Designing a Minibinder Against the UPF0342 Protein EDD71_105161

A tyrosine stood out on one helix of the target, with an isoleucine one turn before it and a methionine one turn after, forming a largely hydrophobic ridge among charged residues. That target was the UPF0342 protein EDD71_105161 from Clostridiaceae, or possibly one domain of it, and the binder was a three-helix protein of 83 residues. Every structure and outcome here was computed, and none was measured at the bench.

The target sequence: MSVYDKAHELARALKVAPEVVEYKRALDKIKANEKNKKMVDDFRNKQIEMYKLKMEGKEPSKEQMDAINNLMGIISLNSDIREFLGAEMRFSRLWEDIMKILGDAVDIDLDFGQNK

The starting binder: MKKKEKKKKLKKELKEFMEFIERLKEEIKNTDDPEEKRQLKNLGFAKGQYYKSKVKSISGSNDEEVKAARFFIKALVFSLFLQ

Modelled complex:
């Protein structure tokens, strides 16, 4: 059986994997609720902003800290957002495991297409 | 490589990826074709795996800095799927 046949088998397994199905369902549910989508978007953007400050050696302002803490509080009470974040974590873990398996098998530097 | 140089290289890689994701989000926003959107998101996902490997290869960093960098890369990648 060829490498391509095995890749198609993996793809079929992924389509029905609980981690994938649950993540896609939870994602669609978030996107269908504009209020929840906006809250998740805002939370994600604040996480990114906080890390950008850390990279620059800066501290977040009181206003920035208050905003993310308030949003975390609101999110913690929203079961749909909690479900989505949990599903995302489980999907991310599955994907990382698969990538490690494939990477270990290939064991080469795939960077040559990026250096120009 | 000195600790300061490794930290500077790590910051450079993260900035490059962050800028790539920002450009990709703009392209996704301006694309109407669902298949093109899907391909753009897949590209972001693939590039994310590449950058996670790059930051891991910066040896001599403490585990916490590399761990935080990989988490940040993950957050950027997954922000694409809200698009």
């Amino acid at each position: 059986m060829s490498v391509y046949d095995k890749a198609h088998e993996l793809a079929r397994a992924l389509k029905v994997a609980p981690e994938v199905v649950e993540y896609k369902r939870a994602l669609d549910k978030i996107k269908a609720n504009e209020k929840n989508k906006k809250m998740v978007d805002d939370f994600r953007n604040k996480q990114i902003e906080m890390y950008k400050l850390k990279m620059e050696g800066k501290e977040p302002s009181k206003e920035q800290m208050d905003a993310i803490n308030n949003l975390m509080g609101i999110i913690s009470l929203n079961s749909d957002i909690r479900e989505f974040l949990g599903a995302e974590m489980r999907f991310s873990r599955l994907w990382e495991d698969i990538m490690k398996i494939l990477g270990d098998a290939v064991d080469i530097d795939l960077d040559f297409g990026q250096n120009k | 490589m000195k600790k300061k140089e490794k930290k500077k290289k790590l910051k450079k890689e993260l900035k490059e990826f962050m800028e790539f994701i920002e450009r990709l989000k703009e392209e996704i926003k301006n694309t109407d074709d669902p298949e093109e959107k899907r391909q753009l998101k897949n590209l972001g996902f693939a590039k994310g795996q590449y950058y996670k490997s790059k930051v891991k290869s910066i040896s001599g960093s403490n585990d916490e800095e590399v761990k935080a960098a990989r988490f940040f890369i993950k957050a950027l990648v997954f922000s694409l799927f809200l698009q």

At the start, binder L14, F72 and L76 lay along that ridge, made of target I48, Y51 and M55. Binder F45 and F78 met an aromatic patch around target F91, while binder L82 reached target V40. Each variant was made from the best design so far, the working design, and compared with it.

The first mutation was F78R, which replaced a binder ring nestled among target Y23, E88, F91 and S92. Predicted binding was about the same, and the working design stayed. The arginine formed a salt bridge with target E88 and a hydrogen bond to S92, but left the aromatic residues and approached the positive charge of target R44. The gains and losses probably cancelled.

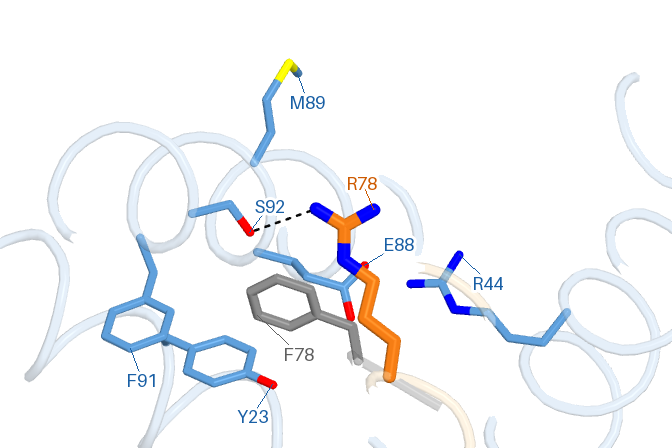
Binder mutation F78R, with the old side chain in gray, the new one in orange, and target residues including Y23, R44, E88 and F91 in blue. Throughout, dashed lines are the polar contacts of just the one model drawn; a bond that most other predictions lack is treated as absent in the text.

On the binder's first helix, M18Y changed a methionine that rested against target K52. Predicted affinity hardly moved, so the mutation was set aside. The tyrosine lay against target I48 instead, apparently trading one contact for another of similar worth.

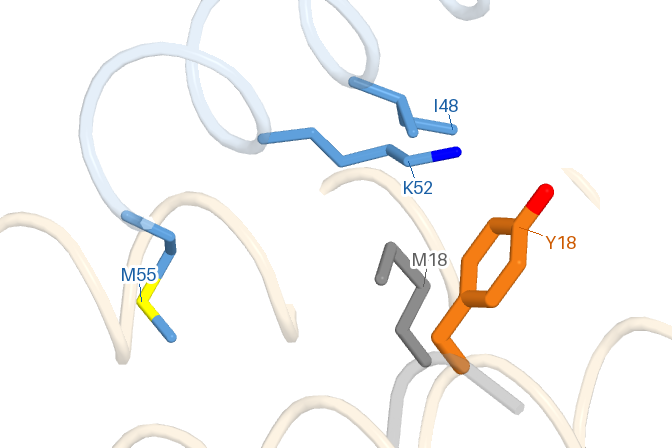
Binder mutation M18Y beside target I48, K52 and M55.

The next variant combined K47E, S79G and L82M. Binder K47 had only grazed target Q114, while S79 touched target R44 and L82 touched target V40 and D41. Predicted binding was far weaker, and the variant was dropped. It could not be placed reliably on the target, so its contacts were unknown. Glycine may have loosened the third helix, or methionine may have fitted less well than branched leucine, but the effects could not be separated.

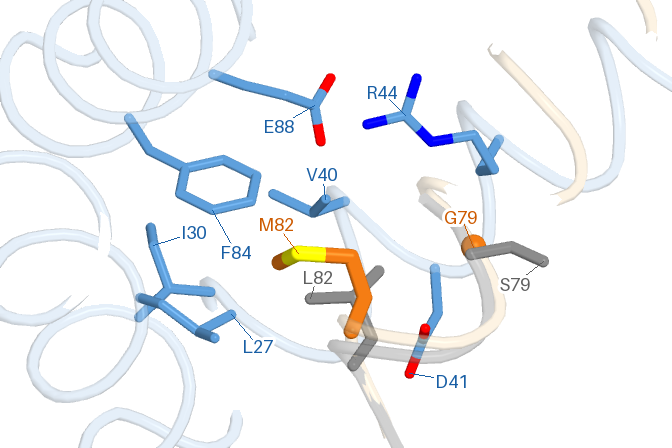
Binder mutations L82M and S79G, overlaid on the earlier design's pose, near target V40, D41, R44 and F84.

K11Q and L82Y were then tried together. Binder K11 had leaned on target M55 and hydrogen-bonded to its backbone, and L82 had sat against target V40 and D41. This variant was expected to be a far weaker binder and was not kept. No dependable complex emerged. Tyrosine might have been too bulky for the leucine's place, although the lysine mutation could also have contributed.

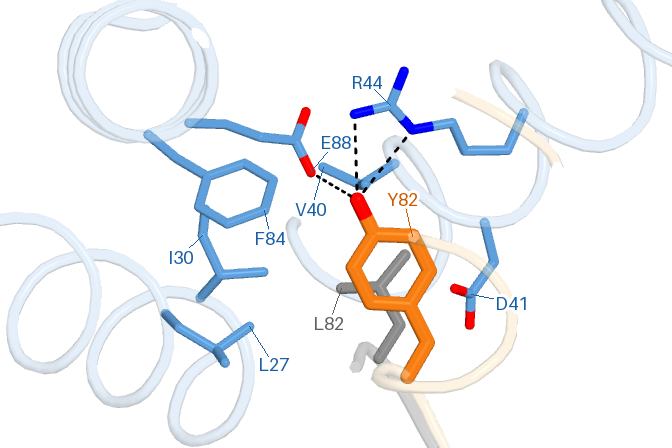
Binder mutation L82Y with target residues including V40, D41, R44 and F84.

F78N put a small polar side chain where the binder's ring had met target Y23, E88, F91 and S92. Predicted affinity fell, and phenylalanine stayed. Of those partners, asparagine kept only E88. Like arginine, it gave up the aromatic contacts, but it offered no salt bridge in return, which probably explained the difference.

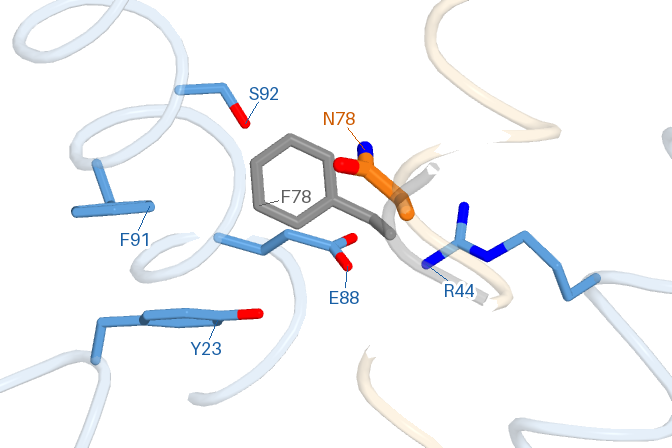
Binder mutation F78N among target Y23, R44, E88, F91 and S92.

In the middle of the binder's third helix, A75L enlarged an alanine that scarcely reached target R44. Predicted binding was far stronger, and this became the working design. The leucine settled against target R44 and Q47. Elsewhere, binder R70 gained a salt bridge with target E96, and binder L82 lost touch with target D41. Arginine and glutamine have polar tips but hydrocarbon stems, and leucine probably filled a gap beside those stems while still suiting a helix.

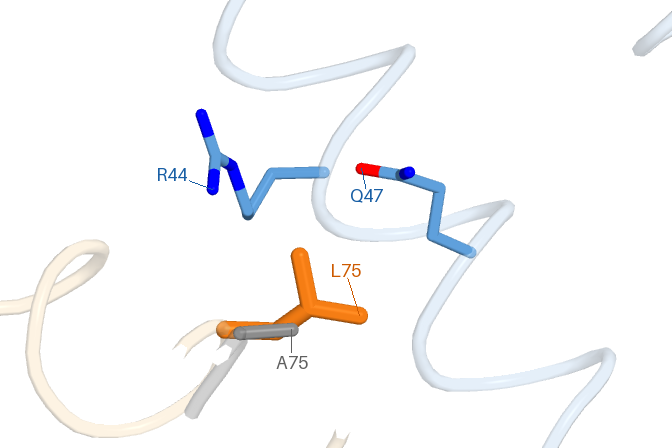
Binder mutation A75L beside target R44 and Q47.

Onto that design went M18Y, S57A and A68E. Binder M18 had touched target K52, S57 had hydrogen-bonded to target D111, and A68 had rested on target Y51. Predicted affinity rose, and all three mutations were carried forward. The new tyrosine lay against target K52 and hydrogen-bonded to it, the alanine just brushed target F112, and the glutamate made a salt bridge with target K54. Binder Y50 and K54 also came against target F112. Polar partners for the target's lysines plausibly helped, though no single mutation could take the credit.

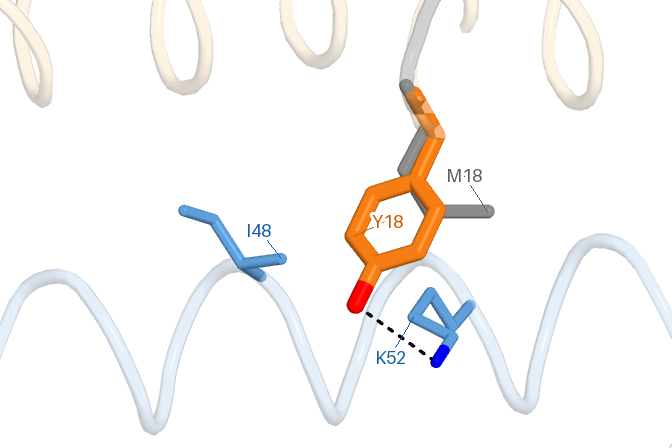
Binder mutation M18Y with target I48 and K52.

Another variant paired F45M with K74F. Binder F45 had lain on target F91 and W95, whereas K74 made only a glancing contact with target S92. The result was expected to be a stronger binder, and it became the working design. Methionine kept both aromatic partners, and the new phenylalanine spread over target E88, M89 and S92. Among other shifts, binder Q49 reached target M99 and binder L82 reached target K37, while binder Y18 lost its hydrogen bond. Covering more surface with the ring seemed the likeliest reason, but neither mutation was tried alone.

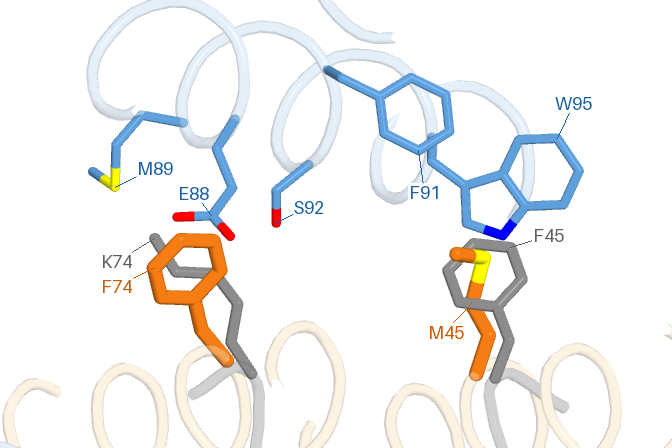
Binder mutations F45M and K74F with target E88, M89, F91, S92 and W95.

F71M replaced a binder ring that leaned on target Y51. Predicted binding was essentially unchanged, and the working design kept its phenylalanine. Methionine touched the same tyrosine, suggesting that a hydrophobic contact was enough here and a ring was optional.

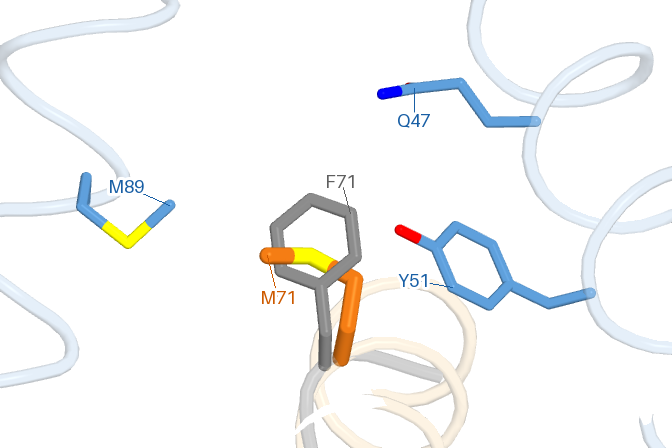
Binder mutation F71M near target Q47, Y51 and M89.

One turn away, E68W changed the binder glutamate that touched target Y51 and paired with target K54. Predicted affinity held level, so glutamate remained. Tryptophan covered target Y51, K54 and M55, while binder K11 lost contact with target E56. Broader packing may have made up for the missing salt bridge.

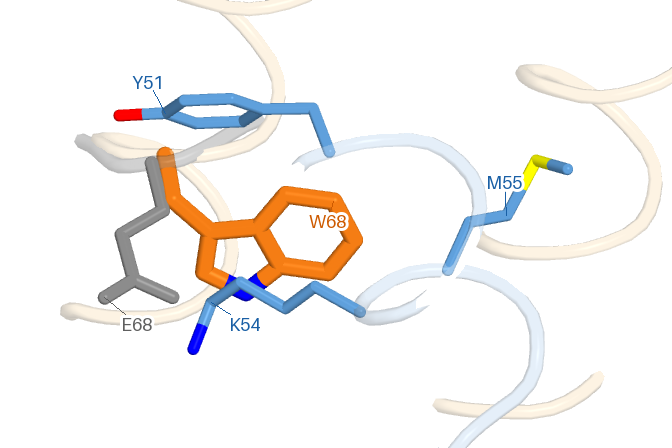
Binder mutation E68W beside target Y51, K54 and M55.

K11F, Y50A and F78N came as a set. Binder K11 had touched target M55 and E56, Y50 had skimmed target L110 and F112, and F78 had sat among target Y23, E88, F91 and S92. Predicted binding was weaker, and the set was discarded. The new phenylalanine kept only target M55, the alanine had no lasting partner, and the asparagine touched target E88 and hydrogen-bonded to S92. Since F78N had lowered predicted affinity on its own, losing that ring was the leading suspect.

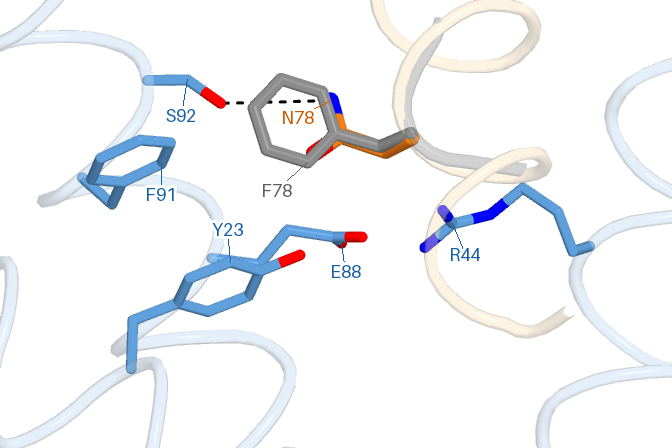
Binder mutation F78N with target Y23, R44, E88, F91 and S92.

In the loop before the binder's third helix, S61E altered a serine with no persistent contact to the target. Predicted affinity fell sharply, and serine was retained. The variant's position on the target was uncertain, and the contacts did not explain the loss. One possibility was that the loop needed a small residue to turn properly.

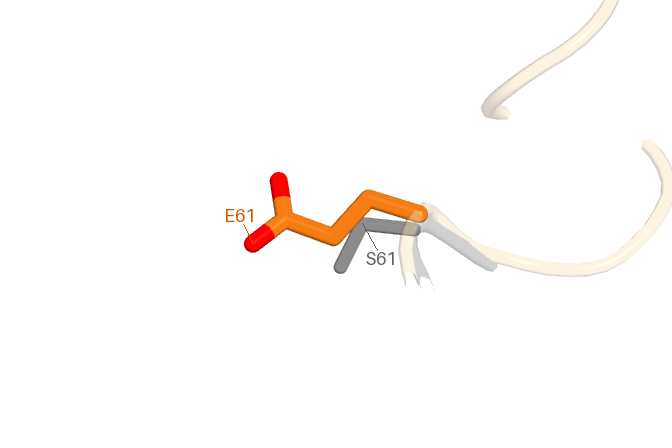
Binder mutation S61E, overlaid on the earlier design's pose, with no target residue near enough to draw.

Y18K, F71W and F72L changed three binder rings at once. Y18 had rested on target K52, F71 on target Y51, and F72 across target I48, Y51 and K52. The variant was expected to be a much weaker binder and was left behind. There was no trustworthy arrangement to inspect. A lysine facing a target lysine, a larger ring at 71 and a smaller side chain at 72 could each have disturbed the fit along the ridge.

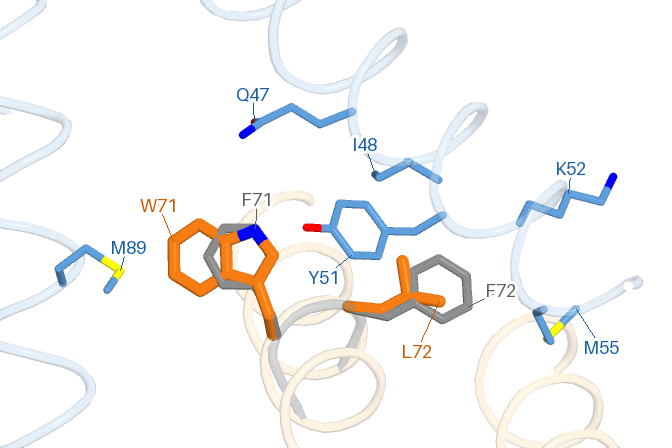
Binder mutations F72L and F71W, overlaid on the earlier design's pose, near target I48, Y51, K52 and M55.

Toward the binder's C-terminus, L75V, L82K and Q83K were combined. L75 had touched target R44, Q47 and Y51. L82 had lain among target K37, V40, R44 and F84, with a backbone hydrogen bond to K37, and Q83 had grazed target K31. Predicted binding was far weaker, and none was adopted. The complex could not be modelled with confidence. Valine is shorter than leucine and less comfortable in a helix, and the added lysines may have been repelled by this positively charged part of the target.

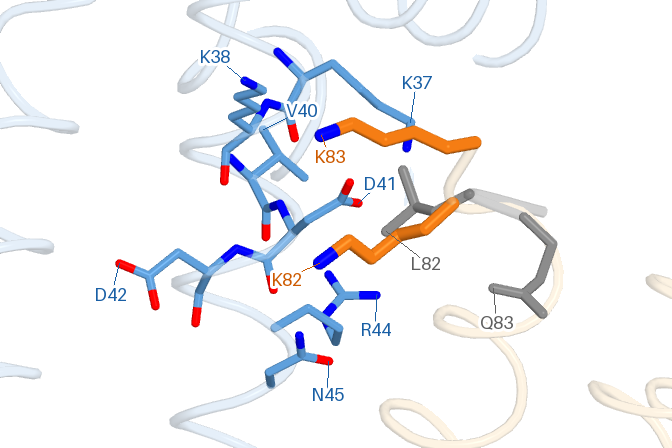
Binder mutations L82K and Q83K with target residues including K37, V40, D41 and R44.

F81L changed a binder residue whose backbone hydrogen-bonded to target K31. It made no real difference to predicted affinity and was not taken up. Leucine touched target Y23, and small gains elsewhere, such as binder S79 meeting target R44, came with losses, such as binder L82 leaving target K37. The ring at 81 appeared dispensable.

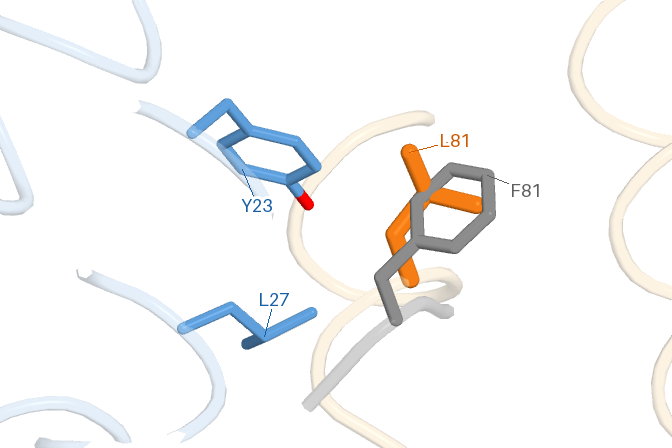
Binder mutation F81L beside target Y23 and L27.

K15I, L43Y and F72I placed a mutation on each binder helix. K15 had hardly reached target M55, L43 had no regular partner, and F72 had spanned target I48, Y51 and K52. Predicted affinity fell, so the working design stood. The new residues at 15 and 43 made no sustained contact, and the isoleucine at 72 kept only target Y51, which binder L75 no longer touched. Reduced coverage of the ridge was a likely cause, though the other mutations could have affected the binder's fold.

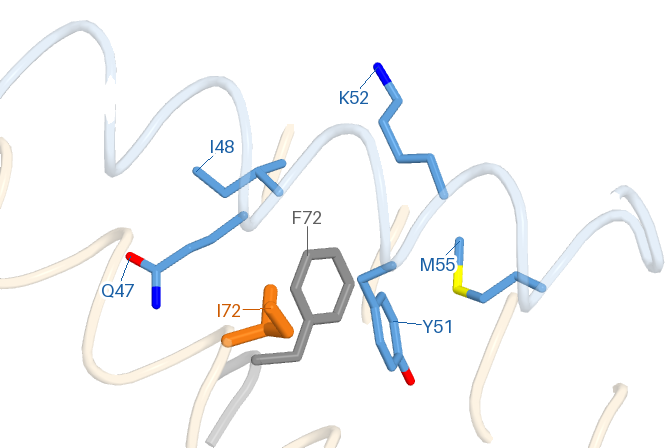
Binder mutation F72I among target Q47, I48, Y51, K52 and M55.

K11F was also paired with Q49S. Binder K11 had lain against target M55 and E56, and Q49 against target E96 and M99. Predicted binding stayed much as it was, and neither mutation was kept. Phenylalanine held the lysine's partners, while serine kept only target M99. Binder K47 and Y50 picked up contacts around target L110 and F112, perhaps offsetting that loss.

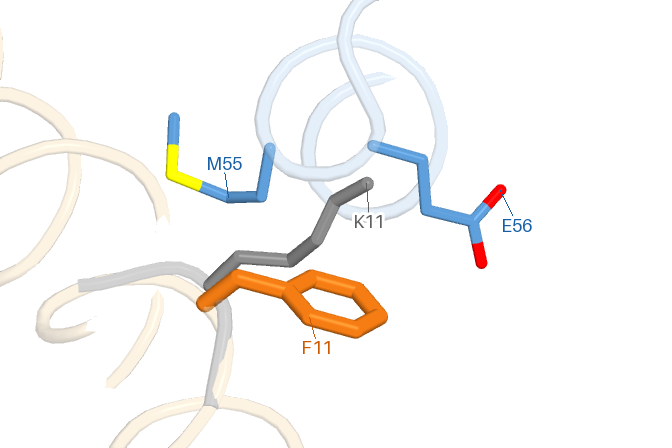
Binder mutation K11F beside target M55 and E56.

The best design overall therefore carried M18Y, F45M, S57A, A68E, K74F and A75L. Its interface was modelled with confidence, and its predicted binding was far stronger than that of the start.

The final binder: MKKKEKKKKLKKELKEFYEFIERLKEEIKNTDDPEEKRQLKNLGMAKGQYYKSKVKAISGSNDEEVKEARFFIFLLVFSLFLQ

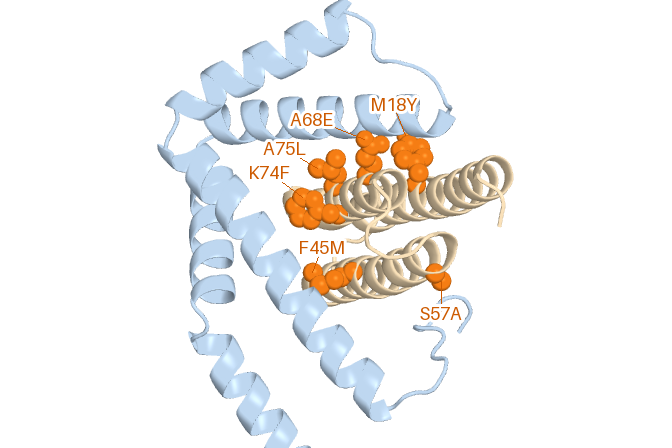
The whole final complex, with the target in pale blue, the binder in pale orange, and side chains that differ from the start as orange spheres.

Against this target, the predictions favored an interface carried mainly by large hydrophobic side chains on the binder's third helix. Leucine at 75, against target R44 and Q47, had the clearest support. Position 78 called for a ring reaching target Y23 and F91, or an arginine pairing with target E88. Phenylalanine at 72 across the target's Y51 ridge, phenylalanine at 74 over target M89 and leucine at 82 near target V40 were also favored, though only on the evidence of combined mutations.

Other binder positions allowed more choice: glutamate or tryptophan at 68, phenylalanine or methionine at 71, and phenylalanine or leucine at 81. The predictions argued against a short polar residue at 78 and against glutamate at loop position 61, despite its distance from the target. More tentatively, they discouraged shrinking 72 or 75, putting glycine in the third helix, replacing the leucine at 82, and adding positive charge near target K31, K37 and R44.